# Designing a minibinder for a Lentilactobacillus senioris protein

The target is an NAD(P)-binding domain-containing protein from Lentilactobacillus senioris.

Target sequence: MVLGAASPVSELVIEDLETNADVEYVFYNSDVVTPNELQVMLKGVNVIYCNLPAEDIDQNILTVFEVLRSQQQVLDRFVLLTEVGVNGELNDQAQLTAEQQEIRWQQQYAIKIIDEEEINYTVIRQSPLTRQSTGKLTIYQEGEPMPLGTVSITNVAQISLEAIFTEQFVNQSIGLLDHLTTEEAK

Starting binder: GRRSRFFRLYRRDDSPIYVFAEEGEPSPGLVHVGRRRLKATVRLEGDVISITFPEIPVSLEVPLDDPEEREEILEEAVERVEEAAERLEEAR

Folding the sequences together gives this model.
């Protein structure tokens, strides 16, 4: 299941899912998650890919897991996209507005709710998105400091598909950032 | 290690309590009490989490090293927070 289907990253993920004859998929078309809709749509789902907006993600994740628990439903993987900074990997707290800090806390809460559900999960911390294919993806591990920068929509979608379809990144929080290519250094 | 710590203080499936706390000085934060998300001032000092809510007249002192006392405090806290939040909403 794809939550947050309207995002540019999600559109690329869905496009790949649509071309794969061996995959059954369902999309949730609202940014507001409701128990009644989820109860129907989650039946038979093994993997959730969640790219909902950062605002209120903690409340939306609470709703998702309430439904999963009420249905005694087991997942193979839960994949959550967040902004960078949720692991303390940026030194930017002094630069955040009160609203930005609150949204960061909401994302931190969502991550911890997922972590405590004893399921296989992946957190993808994305740098600000760019449509330019300008650099080589670098993957940052949990606990590594991370520089400021951008990441291409294509690179985030590729990592998303790897987390959905492979055993990569199980129970990990990874940060995504594009660096200038080696060709530019030549 | 990290100076900030995430705590799940109470798990009832319908009334979880989550807090993000840092050792040292009291700091702004958010606290979840069931489905309510409340602004708070939070401090971790030794084995005690102190929580105050600027918008309601509730303060909590939660011992981390005494599971029975913690559960008792937090069970009552859910009721206190919900009651106080409802009164705030009615008062406008």

All structures and binding effects here are computed, not measured.

## Variant 1

Binder Y18 packs against target Y109, and binder L30 against target E102, W105 and Y109. Does the Y18Q/L30M variant bind more tightly or loosely than the parent sequence, the best design so far?

Neither; predicted affinity is about the same, so the parent stays. Q18 still touches target Y109, and M30 trades E102 for Q106. Flexible methionine probably covers this aromatic patch much as leucine does.

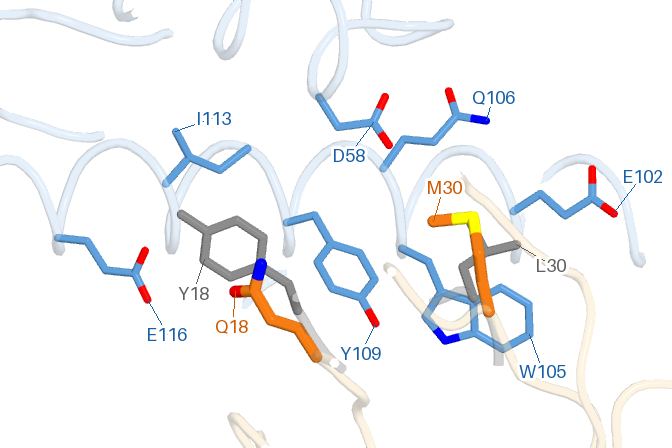
L30M and Y18Q near target W105 and Y109, with old side chains gray, new ones orange and target residues blue. The close-ups each come from a single predicted structure, whose polar contacts are dashed; the text counts only contacts that most of the models share.

## Variant 2

Binder G29 and K39 only graze target W105 and E102, respectively, while L30 packs against both. Is G29W/L30F/K39N likely to gain or lose affinity?

It is predicted to lose affinity and is dropped. No reliable pose emerges; two added rings may crowd the strand.

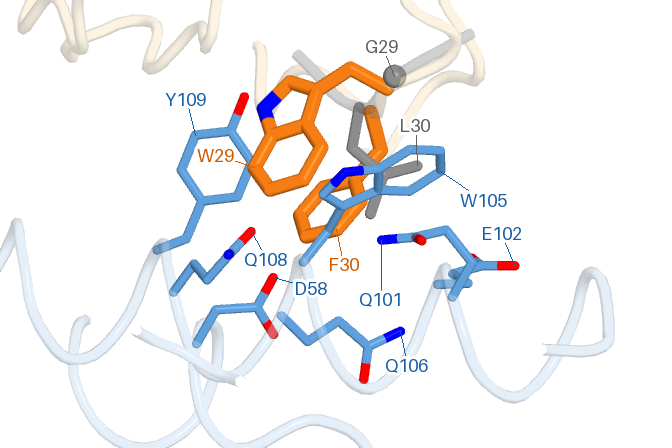
L30F and G29W on the parent pose, near target W105 and Y109.

## Variant 3

Does binding survive G29A/L30V intact, at those same strand positions beside target W105?

No, predicted binding weakens, and the placement is uncertain. Valine may reach too little of the patch, or the strand may need glycine's flexibility.

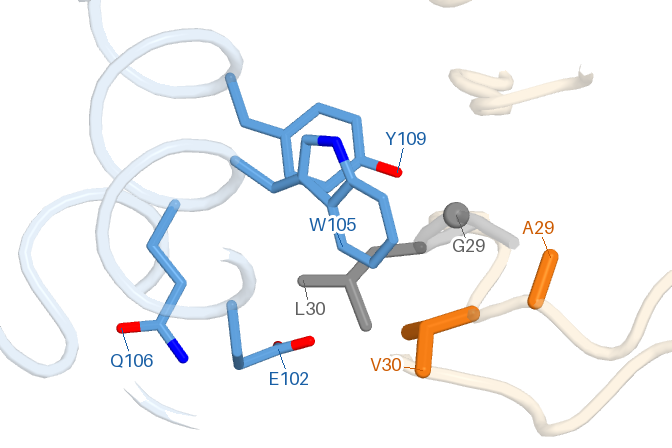
L30V and G29A near target E102, W105 and Y109.

## Variant 4

Binder loop residue R11 brushes target E116, D13 makes no lasting contact, and L30 lies against target W105 and Y109. What happens with R11L/D13E/L30Y?

Predicted binding gets weaker, with no dependable pose. Tyrosine may fit poorly at position 30, though the loop mutations could also contribute.

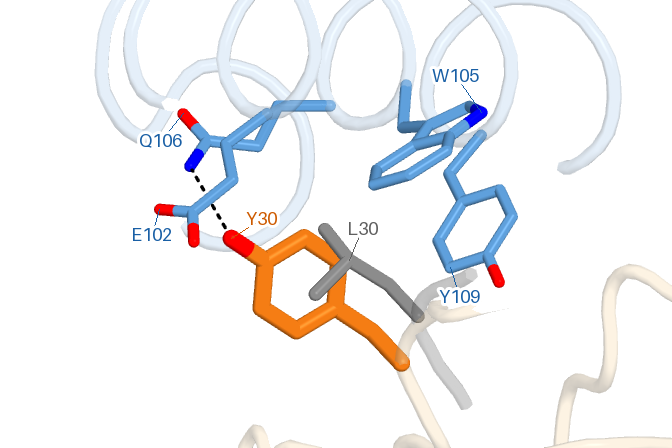
L30Y near target W105, Q106 and Y109.

## Variant 5

Binder H32, on the third strand, hydrogen-bonds to target D58 and packs against Y109; binder D47 has no stable contact. Does H32R/D47N affect binding?

It seems to: predicted binding weakens, and the pose is unresolved. Arginine complements aspartate's charge, but this site may prefer a ring.

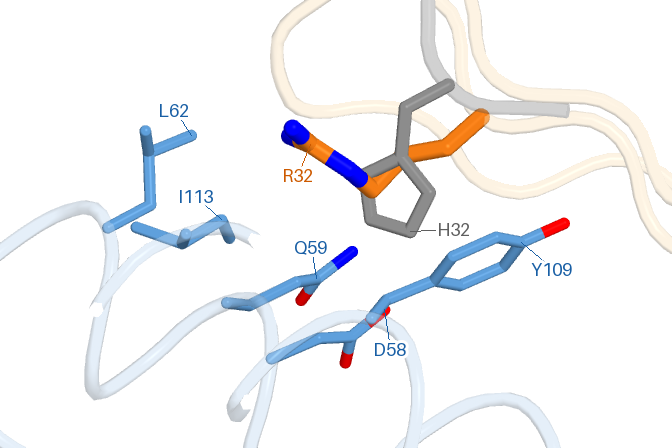
H32R near target D58 and Y109.

## Variant 6

Binder R35 forms a salt bridge with target E66, binder R37 with target D56 and D58, and G29 skims target W105. Is G29Q/R35F/R37K a tighter or looser binder?

Looser, by prediction, with no trustworthy pose. Phenylalanine cannot form salt bridges, and lysine may span two carboxylates less well than arginine.

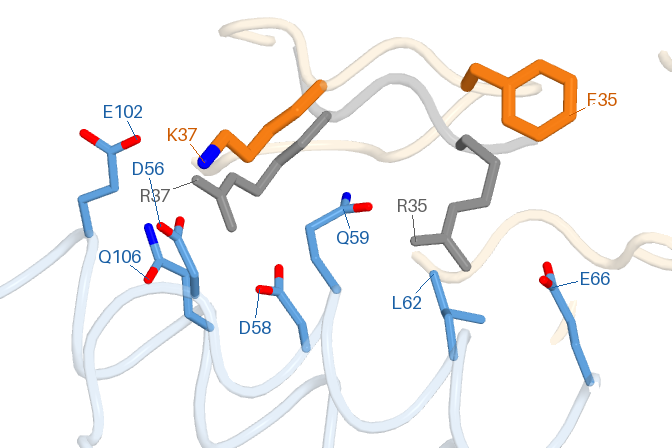
R37K and R35F on the parent pose, near target D56, D58 and E66.

## Variant 7

Binder F20, on the second strand, packs against target Q108, and L30 against target E102, W105 and Y109. Should F20L/L30I gain or lose affinity?

It is predicted to gain, and becomes the parent sequence. L20 now packs against target Y109, while I30 exchanges E102 for Q106. The aliphatic pair may fit more snugly around Y109, but neither mutation is tested alone.

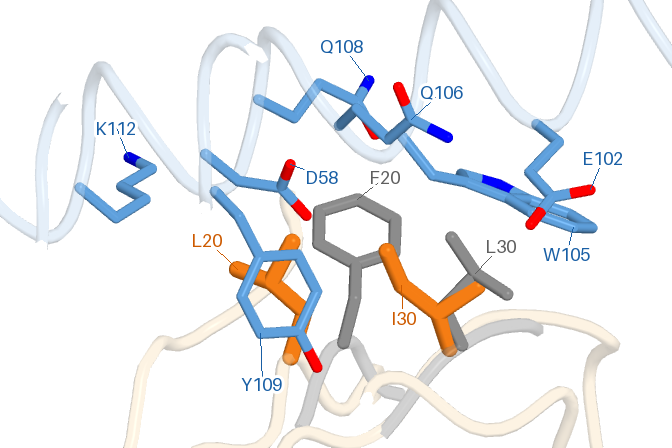
L30I and F20L near target W105, Q108 and Y109.

## Variant 8

Binder Y18 and I30 both pack against target Y109, which binder V19 only brushes. Does binding come through Y18K/V19Y/I30T intact?

No, predicted binding weakens sharply, and no reliable pose is found. Lysine and threonine probably give target Y109 less nonpolar cover.

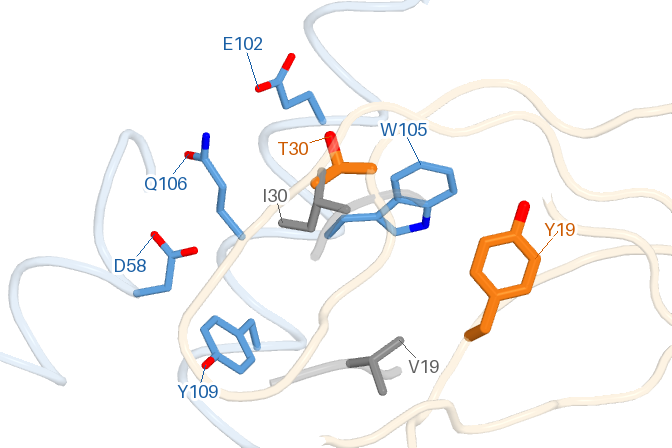
I30T and V19Y near target W105 and Y109.

## Variant 9

Binder R8 touches target E116, I30 covers target W105 and Y109, and H32 hydrogen-bonds to target D58. What follows from R8N/I30H/H32Q?

Predicted binding gets much weaker, with an uncertain placement. Losing a positive charge, a hydrophobic side chain and the ring at position 32 could each matter.

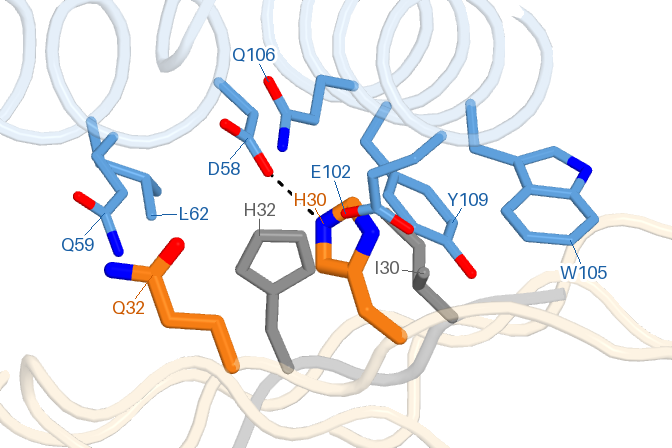
I30H and H32Q near target D58, W105 and Y109.

## Variant 10

Binder L20 rests on target Y109, G29 grazes target W105, and R37 pairs with target D56, D58 and E102. Does L20W/G29I/R37Y change binding?

Apparently so: predicted binding falls steeply, without a settled pose. Tyrosine cannot balance that acidic cluster, and the other mutations add bulk.

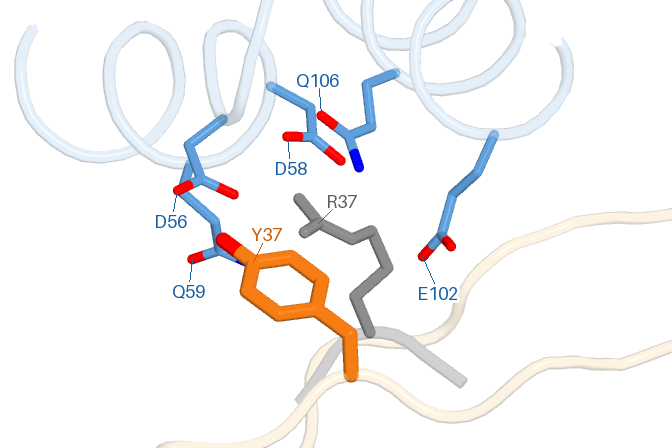
R37Y on the parent pose, near target D56, D58 and E102.

## Variant 11

With binder L20 against target Y109 and G29 at the edge of target W105, is L20Q/G29R tighter or looser?

Much looser in the prediction, with no credible pose. Polar glutamine may suit this aromatic surface poorly. Every variant replacing G29 has fared worse, though always alongside other mutations.

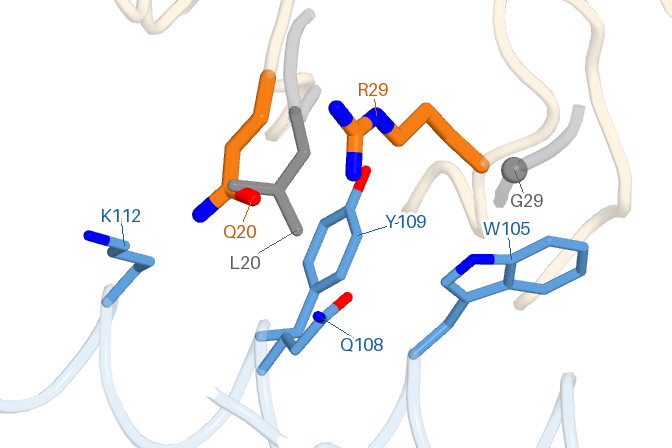
L20Q and G29R on the parent pose, near target W105 and Y109.

## Variant 12

Binder L20 and H32 both touch target Y109, and H32 hydrogen-bonds to target D58; V81, in the binder's helix, makes no steady contact. Is L20F/H32Y/V81I likely to gain or lose affinity?

A large gain is predicted, making this the parent sequence. The pose shifts: F20 spans target W105, Q108 and Y109, while Y32 keeps histidine's contacts and I81 stays clear of the target. Binder Y18 gains a hydrogen bond to target E116, and E22 reaches target W105, although binder F6 and I30 leave target Y109. The two rings may seat the sheet better, but no mutation is isolated.

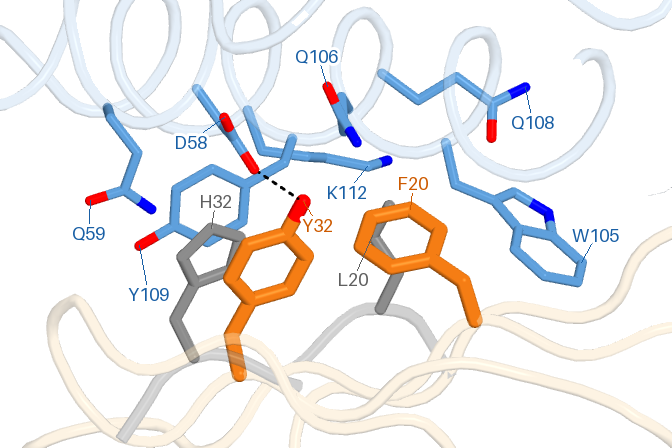
H32Y and L20F near target D58, W105, Q108 and Y109.

## Variant 13

Binder R8 forms a salt bridge with target E116 near the like-charged K112, and the backbone of binder G34 hydrogen-bonds to target Y109. Does binding survive R8H/G34M?

No, predicted binding drops greatly, and the pose is uncertain. Shorter, mostly neutral histidine probably loses the salt bridge, and methionine may distort the loop.

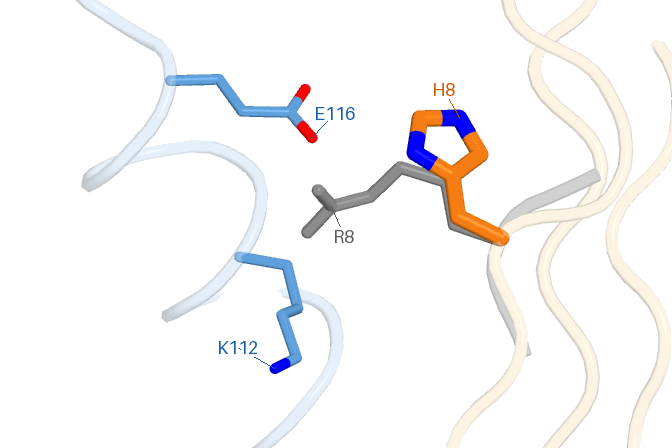
R8H on the parent pose, near target K112 and E116.

## Variant 14

Binder loop residue S15 has no steady contact, I30 packs against target E102 and W105, and K39 grazes target E102. What happens with S15R/I30L/K39A?

Predicted binding improves, and this becomes the parent sequence. R15 packs against target I113 and forms a salt bridge with E116, despite the nearby positive R69. L30 keeps isoleucine's partners, A39 makes no lasting contact, and binder F20 adds target K112. The new charge pair plausibly helps, though three mutations share the result.

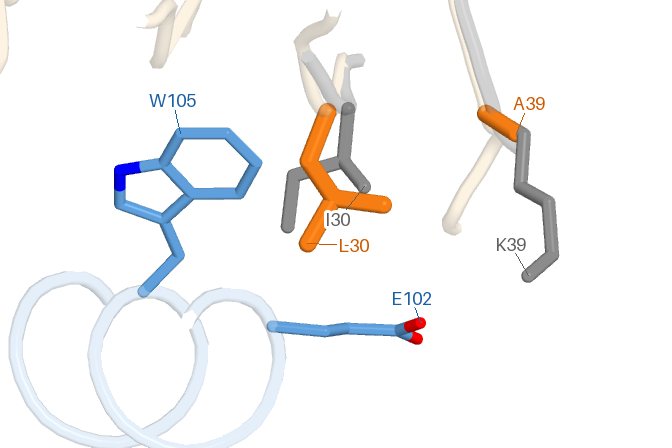
I30L and K39A near target E102 and W105.

## Variant 15

Binder R15 engages target I113 and E116, E22 packs against target W105, and L64 has no stable contact. Does R15V/E22P/L64I affect binding?

It seems to: predicted binding weakens greatly. V15 loses arginine's contacts, P22 only skims target W105, and binder F20 leaves target Y109 and K112. Besides the missing salt bridge, proline may disturb the second strand.

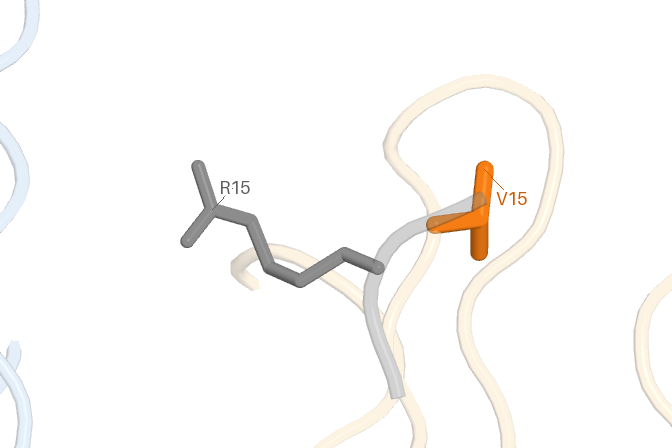
R15V, with the parent binder overlaid on the variant's pose and no target residues drawn.

## Variant 16

Binder L30 packs against target E102 and W105, while Y32 contacts target D58 and Y109. Is L30N/Y32L tighter or looser?

Far looser, as modelled, with no reliable pose. Asparagine offers little nonpolar surface, and leucine's side chain cannot hydrogen-bond to target D58; either could explain it.

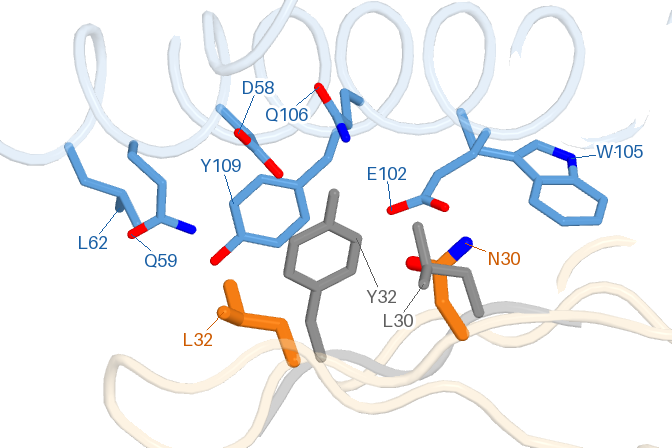
Y32L and L30N on the parent pose, near target D58, W105 and Y109.

## Variant 17

Binder R15 pairs with target E116, and A21 brushes target W105. Should R15H/A21V gain or lose affinity?

A large loss is predicted. H15 makes no steady contact, V21 still only brushes target W105, and binder Y18 stops packing against target E116. As with valine, position 15 probably lacks the reach and charge it had.

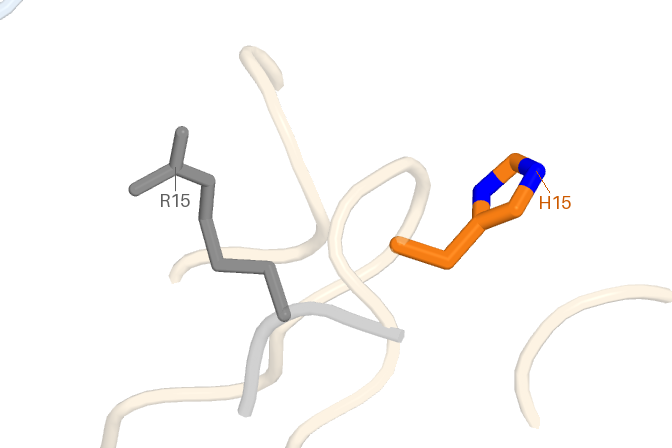
R15H, with the parent binder overlaid on the variant's pose and no target residues drawn.

## Variant 18

Near the binder's N-terminus, R3 grazes target Q93 and S4 hydrogen-bonds to target W105. Does binding survive R3Y/S4A intact?

No, predicted binding weakens sharply. Y3 packs against target G88, but A4 lacks the hydroxyl for the hydrogen bond. Binder R15 also loses its salt bridge to target E116, and Y18 and F20 lose some packing, suggesting that this end helps position the sheet.

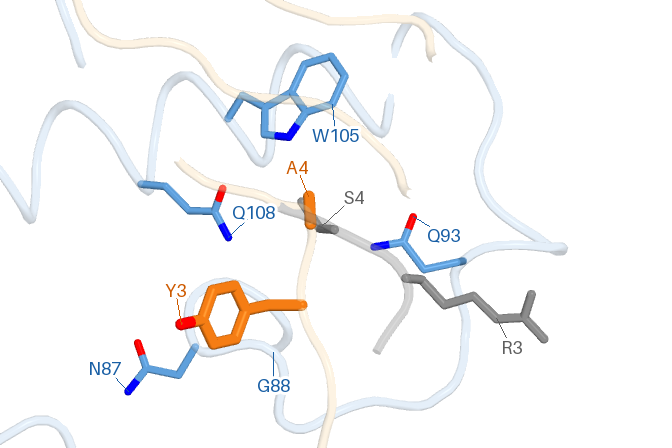
R3Y and S4A near target G88, Q93 and W105, with the parent binder overlaid on the variant's pose.

## What the predictions favor

Variant 14 is the best design, predicted to bind far better than the start. It carries S15R, H32Y, K39A and V81I, with F20 and L30 restored.

Final binder: GRRSRFFRLYRRDDRPIYVFAEEGEPSPGLVYVGRRRLAATVRLEGDVISITFPEIPVSLEVPLDDPEEREEILEEAVERIEEAAERLEEAR

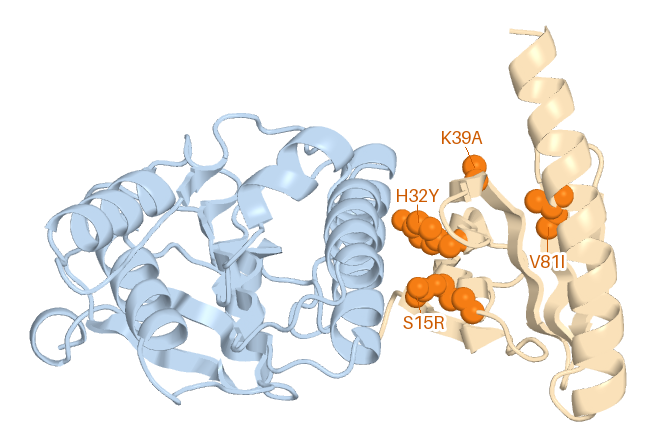
The final complex, with the target pale blue, the binder pale orange and side chains that differ from the start as orange spheres.

The predictions favor nonpolar cover for the target's helical W105 and Y109: phenylalanine at binder position 20, leucine or isoleucine at 30, and tyrosine at 18. Position 32 appears to suit a hydrogen-bonding ring, with tyrosine touching both target D58 and Y109. Binder S4 adds a hydrogen bond to target W105.

Around this core, the predictions favor arginines facing acidic residues: binder R8 and R15 at target E116, R35 at target E66, and R37 at target D56, D58 and E102.

They disfavor replacing those arginines or binder glycines 29 and 34, and placing polar side chains at 20 or polar, aromatic or short ones at 30. Because every variant combines mutations, each single-position preference remains an inference.